# Editing a minibinder against a DeoD-type purine nucleoside phosphorylase

The target was the DeoD-type purine nucleoside phosphorylase of *Yersinia pseudotuberculosis* serotype O:3.

Target sequence: MATPHINAEMGDFADVVLMPGDPLRAKFIAETFLQDVREVNNVRGMLGFTGTYKGRKISVMGHGMGIPSCSIYAKELITDFGVKKIIRVGSCGAVRTDVKLRDVVIGMGACTDSKVNRMRFKDHDYAAIADFEMTRNAVDAAKAKGVNVRVGNLFSADLFYTPDPQMFDVMEKYGILGVEMEAAGIYGVAAEFGAKALTICTVSDHIRTGEQTTAAERQTTFNDMIEIALESVLLGDNA

Starting binder sequence: SEIERMRQAFLDLAAAARAEGFDDLAEFILRALSSLLYFYNEAEAEGDDQRAQIVFNDMEDALDFLKYMYPRLRQ

Structure prediction before any mutation:
């Protein structure tokens, strides 16, 4: 049952996995929000944990940085460990002036400069979108918490430093809510292997203004995002 | 060095992909290398050994996925 990147058995993972990029963030989530936590993976330091949240079995594992890393972990979880839903939890940079630091962004869709989904889709454009019910549940969880959310498109960039800064003007014109590096790839993997996915991000920096959250602000906003993700899972069980 | 061997592995895979006409895959490989190497070098410059190792592990994982994609494009 073990795969090249995940040394686990069927039953070690829940059918829902929250995935930050950083494995140390996965450890933080497990230790802070889950009960009865067990480490289920540490291959190459990609820490994964399973526990319960208000009685619901939930797993958390890092996915690494960039579409290739997150794709290998997402694929193995779906194909070999019974994972049916993935919620990426991350940070993003804003380009629109009306999108503020600490806003929570729900990535209903993800634009990208990556070729990965065209390569999957016989050189045609694939509409990389989240699962609708997962999106709705995240919105409802945010409302119940009193947190304003923005729902719309992310932009998943292959390059952290774009060679074409004019692309930010295009992103703003087309209403992109946040720039990050993995959502479009995770949506492609989920579609390829018959699972569901969603991405929730917090705005940690503003690309136009240069403003950045403080460490304290990042932590508080991160915690709010994780609670939204966890509550959204519970809502999905009851729908 | 370990990081130079990793960099060369990406470059070799991209060259192999390009030689077979898989230009989009070659570009995807090179873009992944560019971003990951940037973060690795940043962690090294800061003396953050834990973060440098995390990024190096991400490079290994990325390379495995990119190799997985290579055979699929031939089919």
């Amino acid at each position: 049952m073990a795969t090249p990147h995940i040394n686990a058995e069927m039953g070690d993972f829940a059918d829902v996995v929250l995935m930050p990029g950083d494995p140390l963030r996965a450890k933080f989530i497990a230790e802070t929000f889950l009960q009865d936590v067990r480490e289920v993976n540490n291959v190459r330091g990609m820490l994964g944990f399973t526990g319960t949240y208000k009685g619901r079995k939930i797993s958390v594992m890092g996915h690494g940085m960039g579409i290739p890393s997150c794709s290998i972990y997402a694929k193995e979880l779906i194909t070999d460990f019974g994972v049916k839903k993935i919620i990426r939890v991350g940070s993003c940079g804003a380009v629109r002036t009306d999108v503020k630091l600490r806003d929570v962004v729900i990535g209903m869709g993800a634009c990208t400069d990556s070729k990965v989904n065209r390569m999957r889709f016989k050189d045609h454009d694939y509409a990389a979108i989240a699962d609708f019910e997962m999106t709705r549940n995240a919105v409802d969880a945010a409302k119940a918490k009193g947190v304003n959310v923005r729902v719309g498109n992310l932009f998943s960039a292959d390059l952290f430093y774009t060679p074409d800064p004019q692309m930010f003007d295009v992103m703003e014109k087309y209403g992109i809510l946040g720039v990050e590096m993995e959502a479009a790839g995770i949506y492609g993997v989920a579609a390829e292997f018959g699972a569901k996915a969603l991405t929730i991000c917090t705005v940690s920096d503003h690309i136009r203004t240069g403003e950045q959250t403080t460490a304290a602000e990042r932590q508080t906003t991160f915690n709010d995002m994780i609670e939204i993700a966890l509550e959204s899972v519970l809502l999905g069980d009851n729908a | 060095s370990e990081i130079e061997r990793m960099r060369q592995a990406f470059l070799d895979l991209a060259a192999a992909a390009r030689a077979e006409g898989f230009d989009d895959l070659a570009e995807f490989i090179l873009r992944a290398l560019s971003s990951l190497l940037y973060f690795y070098n940043e962690a090294e410059a800061e003396g953050d050994d834990q973060r440098a190792q995390i990024v190096f592990n991400d490079m290994e994982d990325a390379l495995d996925f990119l190799k997985y994609m290579y055979p699929r494009l031939r089919q």

All structures and binding effects described here were predicted by computation, not measured in a laboratory.

## Helix 3 against the target helix around Pro68

With Phe65→Tyr, in its third helix, the binder was predicted to hold the target much as before. Both rings lay against target Pro68, Ser71 and Ile72, and the new hydroxyl hydrogen-bonded to target Arg120. Nearby, binder Tyr68 reached target Lys75 while binder Met69 left target Val116. The starting sequence remained the working design.

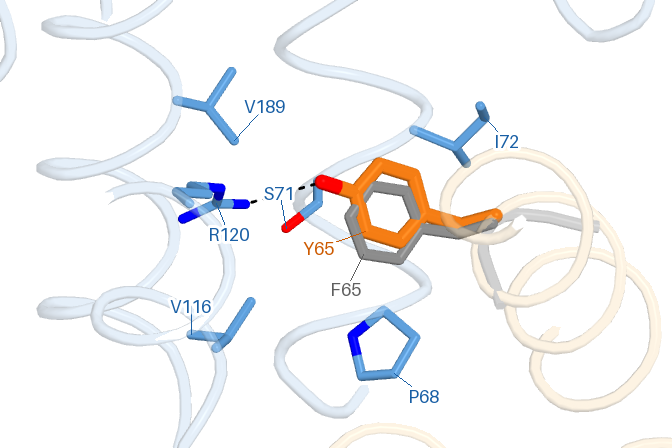
Phe65→Tyr, with the old side chain gray, the new one orange, and target residues including Pro68, Ile72 and Arg120 blue. Only one of the repeated predictions is pictured each time, with dashes for its possible hydrogen bonds; the text follows the consensus of the predictions, so the two can differ.

Following Asp61→Ser, predicted binding was enhanced. The aspartate, a turn earlier on helix 3, had formed a salt bridge with target Arg44 and had both touched and hydrogen-bonded to target Tyr73. Serine kept the Tyr73 contacts and met Arg44 with a hydrogen bond instead. A small neutral group may have cost less to strip of water than a carboxylate did. This mutant became the working design.

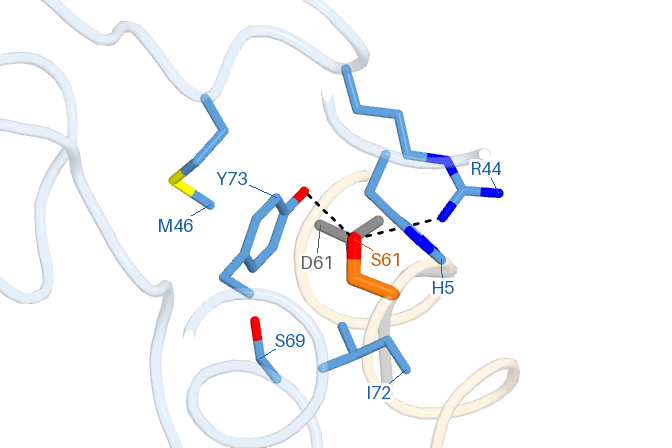
Asp61→Ser among target Arg44, Ser69, Ile72 and Tyr73.

Next door, Ala62→Ser raised computed binding slightly. Like the alanine, serine rested on target Pro68, but its hydroxyl also bonded to the backbone of target Ser69. Satisfying a main-chain group with so little added bulk plausibly accounted for the gain, and the edit was carried forward.

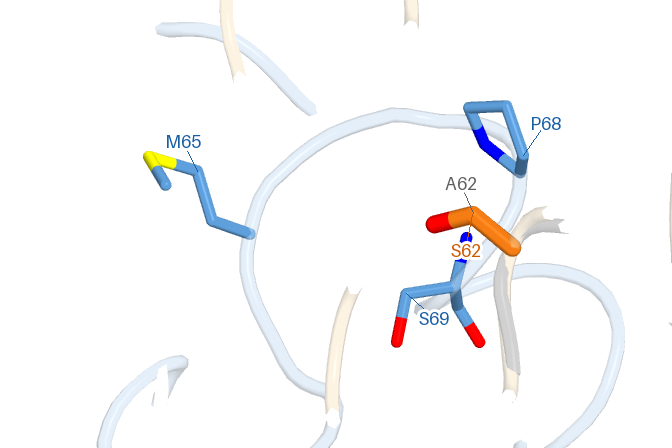
Ala62→Ser beside target Met65, Pro68 and Ser69.

## Polar side chains across the helices

The binder was then changed by Glu20→Ala, Arg31→Asn, Tyr38→Gln and Ser62→Ala together, and the prediction was impaired binding. Position 20, on helix 1, had no lasting contact either way. On helix 2, Asn31 stayed against target Asp158 and Leu159 but lacked arginine's salt bridges to target Asp113 and Asp158, while Gln38 touched target Tyr161 without the former hydrogen bond. Ala62 gave up the backbone bond to target Ser69. No single edit could be blamed, and none was kept.

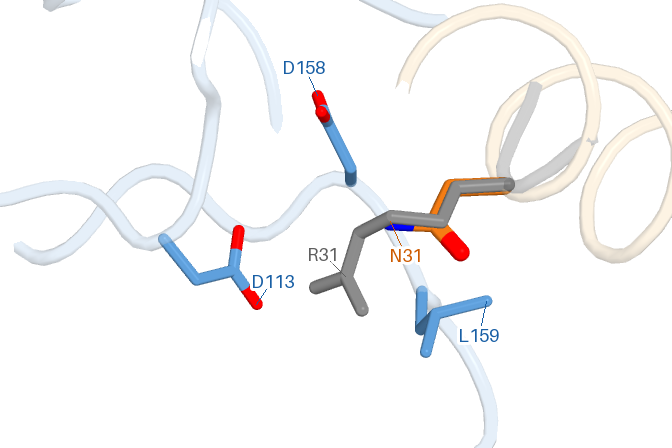
Arg31→Asn with target Asp113, Asp158 and Leu159.

The mutant combining Ala26→Arg, Glu46→Asp, Arg51→Gln and Phe65→Tyr, modelled with the target, seemed no different as a binder. Positions 26 and 46 on helix 2 made no steady contact before or after. On helix 3, Gln51 lost arginine's salt bridge to target Asp22, and Tyr65 again bonded to target Arg120. These changes may have cancelled or each mattered little. The working design stood.

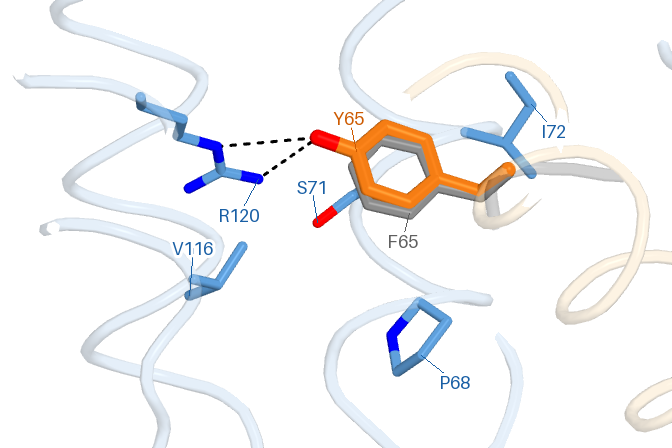
Phe65→Tyr with target Pro68, Ser71, Ile72 and Arg120.

## Around target His5, Arg44 and Ile72

Glu60→Trp probably made no difference to binding, by the prediction. This helix 3 glutamate had leaned on target Arg44 and paired with its charge; the indole lay against both Arg44 and target His5. Binder Asp64 also lost its salt bridge to Arg44, and binder Ser61 switched its hydrogen bonding from target Arg44 and Tyr73 to target Ser69. The polar network appeared adaptable, but the edit was not kept.

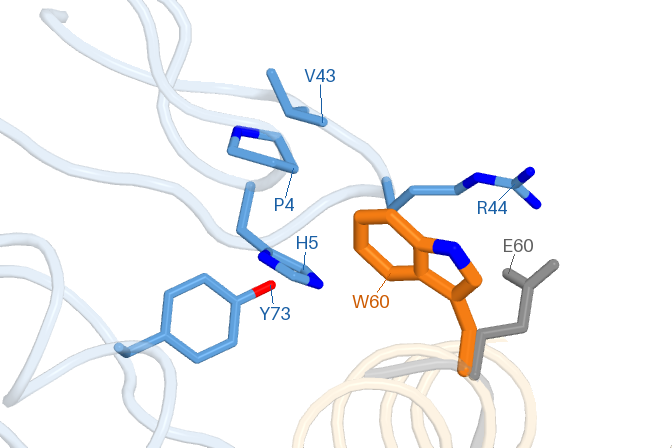
Glu60→Trp near target His5, Arg44 and Tyr73.

With Phe65→Trp, the binder was expected to bind about as avidly as before. The larger ring retained target Pro68, Ser71 and Ile72 and extended to target Lys75, Arg120 and Val189. There was evidently room for it, yet the extra coverage brought no clear benefit, and phenylalanine stayed.

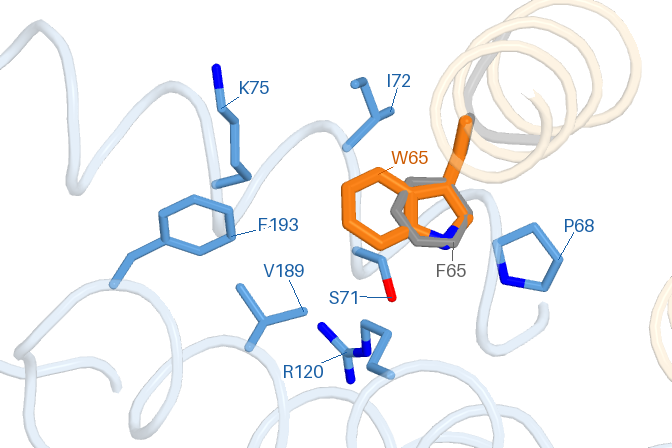
Phe65→Trp among target Pro68, Ile72, Lys75, Arg120 and Val189.

Following Asp64→Thr on helix 3, modelled binding was reduced. Threonine preserved the packing and hydrogen bond with target His5 and added contact with target Ile72, but lost the salt bridge to target Arg44. Binder Ser61 again turned to target Ser69. The missing charge was a tempting explanation, although the same bridge had vanished harmlessly with Glu60→Trp, so the contacts did not settle the cause. Aspartate was retained.

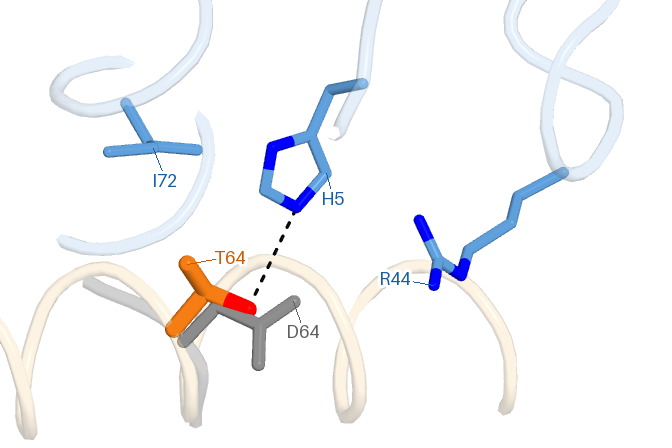
Asp64→Thr with target His5, Arg44 and Ile72.

## The nonpolar patch and the target loop around Asp158

Together, Phe28→His, Asn57→Glu, Phe65→Thr and Tyr68→Met lowered predicted binding sharply. The mutant could not be placed reliably on the target, so only the old contacts were informative. From helix 2, Phe28 had nestled among target Ile67, Pro68, Val116, Met119 and Asp158. On helix 3, Asn57 had bonded to the backbone of target Arg44, Phe65 had covered target Pro68, Ser71 and Ile72, and Tyr68 had touched target Lys75. Making both phenylalanines polar may have undone the hydrophobic centre, though no edit was isolated. All were discarded.

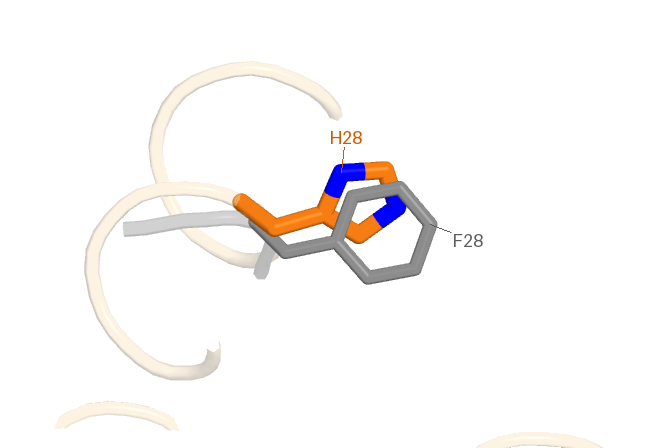
Phe28→His, with the old binder laid onto the new pose and no target residue near enough to draw.

The binder was changed by Ser35→Thr on helix 2, with no net effect on computed binding. Serine had bonded to the backbone of target Asp158. Threonine did likewise, reached the backbone of target Phe160 and touched target Met181, while binder Arg51 lost its pairing with target Asp22. The working design was unchanged.

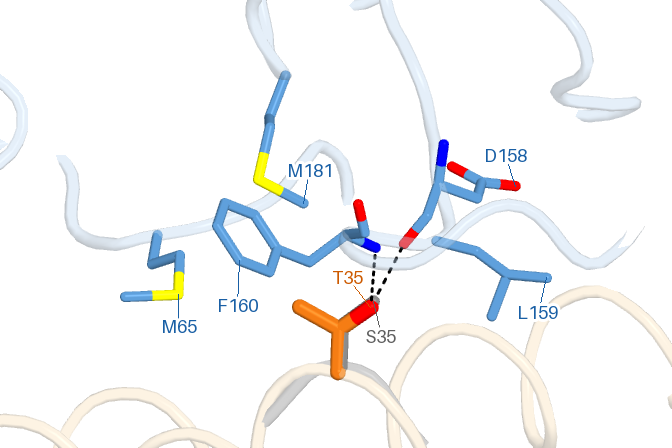
Ser35→Thr beside target Asp158, Phe160 and Met181.

The Arg31→Asn mutant, modelled without other edits, seemed to bind no differently. Packing against target Asp158 and Leu159 survived, but the salt bridges to target Asp113 and Asp158 went, as did those from binder Asp24 and Glu27 to target Lys115. These ion pairs apparently contributed little, and Asn31 alone did not explain the earlier combined mutant's decline. Arginine stayed.

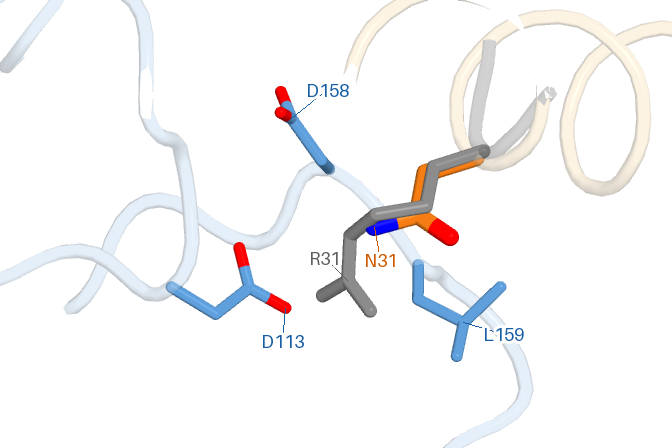
Arg31→Asn facing target Asp113, Asp158 and Leu159.

## Helix 3 beside target Leu24 and Arg44

Gln50→Ile probably left binding where it was, according to the model. Both side chains, near the start of helix 3, only grazed target Leu24, so the added hydrophobic surface presumably had little to bury itself against. The edit was dropped.

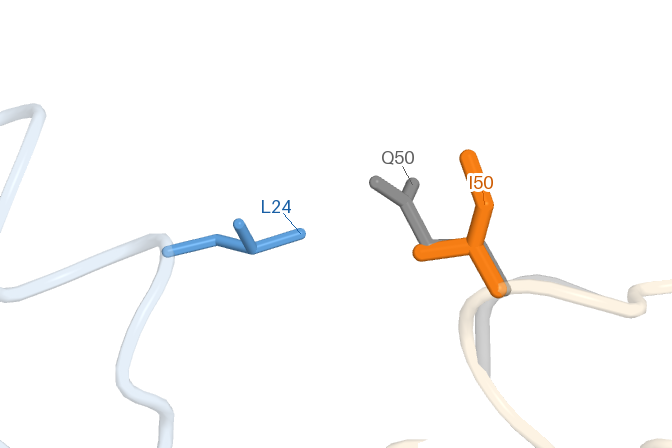
Gln50→Ile near target Leu24.

With Ile54→Leu, the binder was predicted to bind much as it had. Either isomer sat against target Pro23 and Leu24, suggesting that this nonpolar spot was indifferent to where the side chain branched. Isoleucine remained.

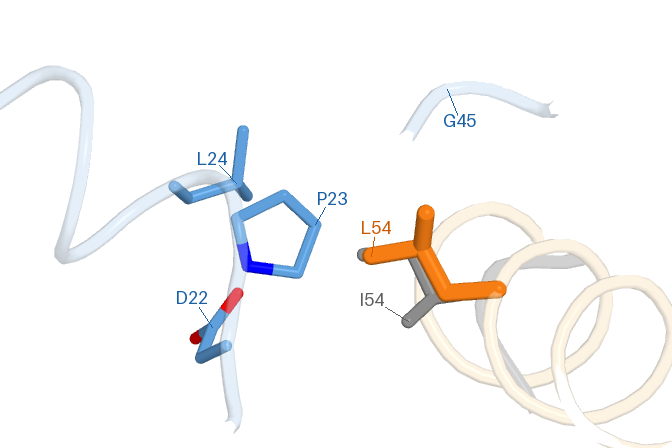
Ile54→Leu with target Asp22, Pro23 and Leu24.

Following Glu60→Tyr, computed binding was essentially unaltered. Tyrosine lay along target Arg44 without glutamate's salt bridge, and binder Ser61 shifted its hydrogen bonding to target Ser69. As with tryptophan, position 60 seemed not to need its charge, nor to profit from a ring. The mutant was set aside.

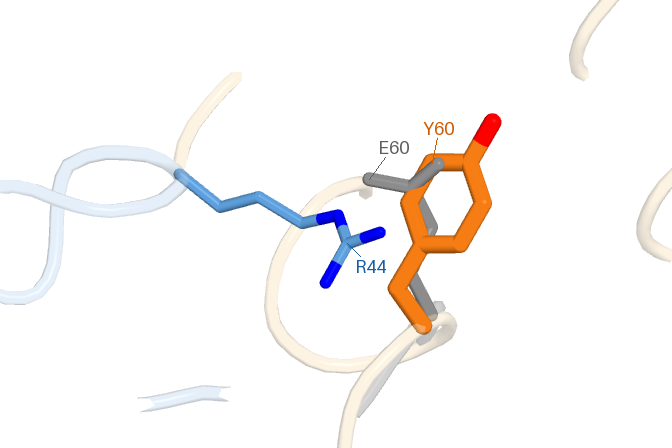
Glu60→Tyr beside target Arg44.

## Helix 2 at target Phe160 and Tyr161

Here Tyr38→His kept predicted binding steady. The tyrosine had touched target Tyr161 and hydrogen-bonded to it; histidine lost that bond but rested against both Tyr161 and target Phe160. Packing may have made up the difference. The edit was not adopted.

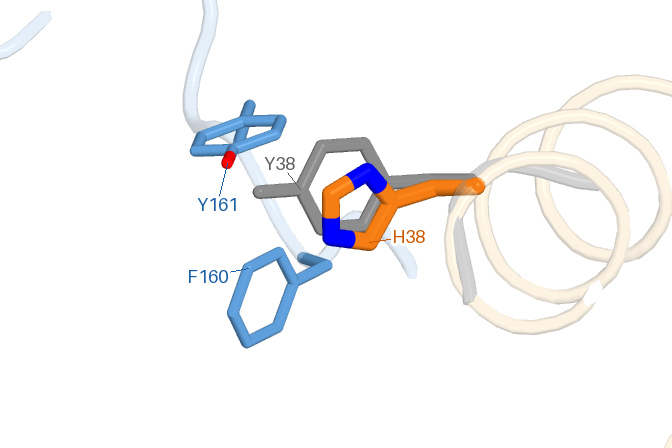
Tyr38→His with target Phe160 and Tyr161.

The same position was changed by Tyr38→Leu, and no net effect on binding was computed. Leucine also exchanged the hydrogen bond for contact with both target rings, so neither a hydroxyl nor an aromatic side chain appeared essential. The working design kept tyrosine.

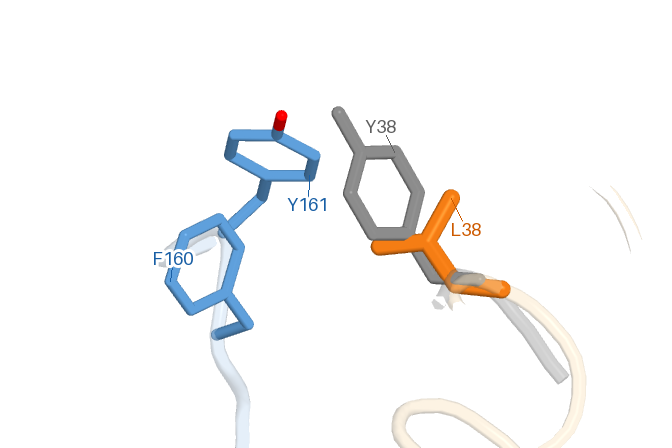
Tyr38→Leu with target Phe160 and Tyr161.

## The shared face of helices 2 and 3

The mutant carrying Ser35→Thr, Arg51→Gln, Asp58→Thr and Pro71→Asp was, as modelled, seemingly no different as a binder. Thr35 again added target Met181 and the backbone of target Phe160, while Gln51 let go of target Asp22. Thr58 lay against target Gly64 and Met65 but lacked aspartate's bond to the Met65 backbone. Binder position 71 had no regular partner in either form. None of these edits went forward.

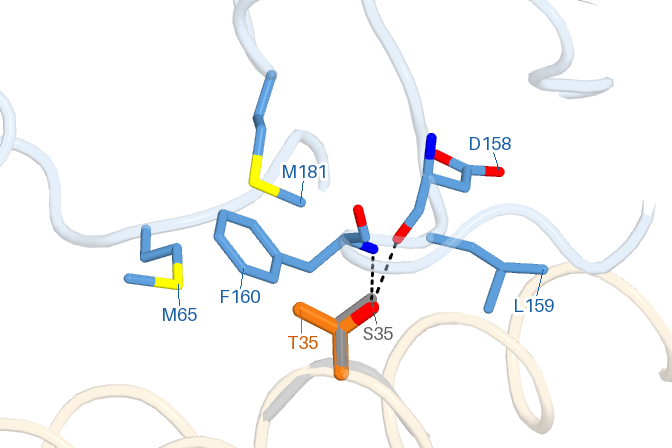
Ser35→Thr among target Met65, Asp158, Phe160 and Met181.

Phe65→Tyr, now alone on the design containing Ser61 and Ser62, probably made no difference to modelled binding. The ring kept its seat on target Pro68, Ser71 and Ile72, and the added bond to target Arg120 again brought no clear advantage, perhaps because it merely replaced bonds to water. The working design stayed as it was.

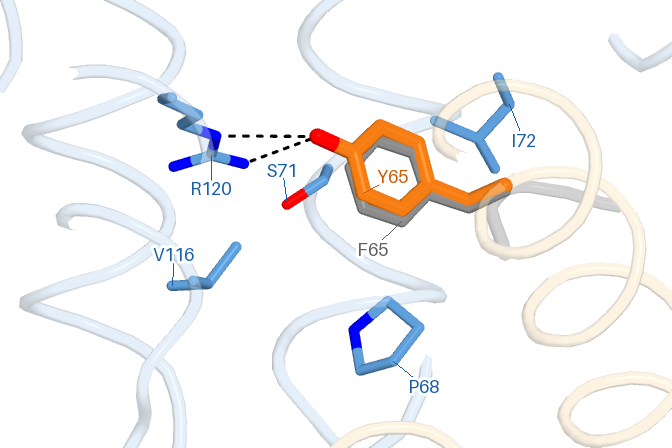
Phe65→Tyr beside target Pro68, Ser71, Ile72 and Arg120.

With Arg31→Lys, Ser35→Thr, Glu60→Ala and Phe65→Tyr, the binder was predicted to bind slightly more avidly. Lys31 kept the packing on target Asp158 and Leu159 and the salt bridge to Asp158, but traded the bridge to target Asp113 for a bond to its backbone. Thr35 added target Phe160 and Met181, Ala60 touched target Arg44 without an ion pair, and Tyr65 bonded to target Arg120. Thr35 and Tyr65 had each been neutral alone and the others were never tested singly, so the credit belonged to the set. All four were kept.

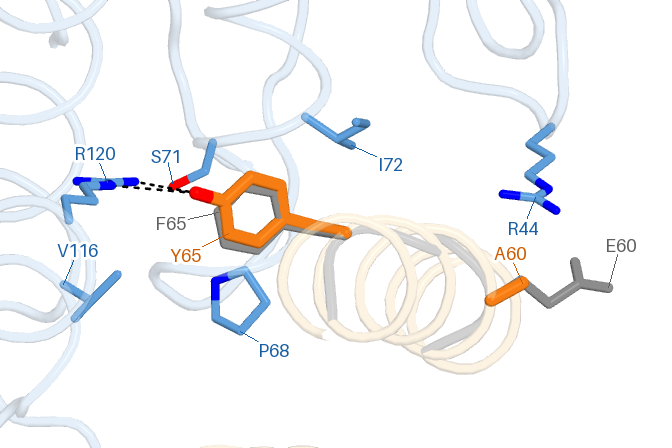
Phe65→Tyr and Glu60→Ala with target Arg44, Pro68, Ile72 and Arg120.

## The whole interface

That mutant was the best design overall. It carried Arg31→Lys, Ser35→Thr, Glu60→Ala, Asp61→Ser, Ala62→Ser and Phe65→Tyr, had a confidently modelled interface, and was predicted to bind far better than the start.

Final binder sequence: SEIERMRQAFLDLAAAARAEGFDDLAEFILKALSTLLYFYNEAEAEGDDQRAQIVFNDMASSLDYLKYMYPRLRQ

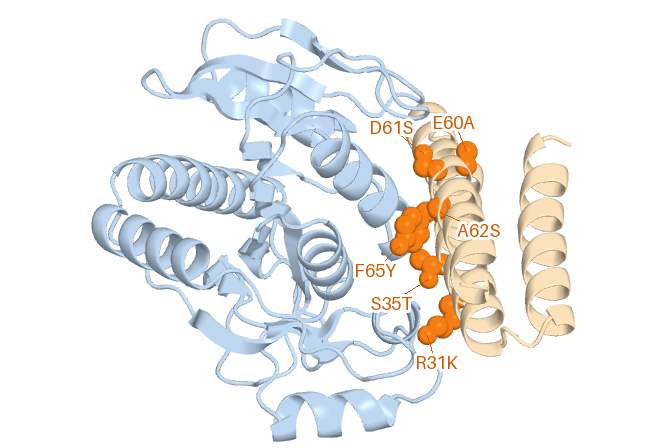
The final complex, with the target pale blue, the binder pale orange, and side chains that differ from the start as orange spheres.

The predictions favored a hydrophobic centre over target Pro68, Ile72, Val116 and Met119, supplied by binder Phe28 and an aromatic residue at 65, with Leu25, Leu66, Met69 and Leu73 around them. Phenylalanine, tyrosine and tryptophan served about equally at 65. Beside this centre they favored small, neutral hydroxyls: binder Ser61 facing target Arg44 and Tyr73 gave the clearest gain, and binder Ser62 at the backbone of target Ser69 a smaller one. Aspartate was preferred to threonine at binder position 64, next to target His5 and Arg44.

The other tested contacts were more permissive. Binder position 31 tolerated asparagine or, in combination, lysine; 35 took serine or threonine; 38 took tyrosine, histidine or leucine; 54 took isoleucine or leucine; and 60 needed no charge. Extra bulk or an extra hydrogen bond did not reliably improve predicted binding. The predictions argued against removing the polar contacts at binder positions 31, 38 and 62 together, and most strongly against the combination that put polar side chains in place of both central phenylalanines.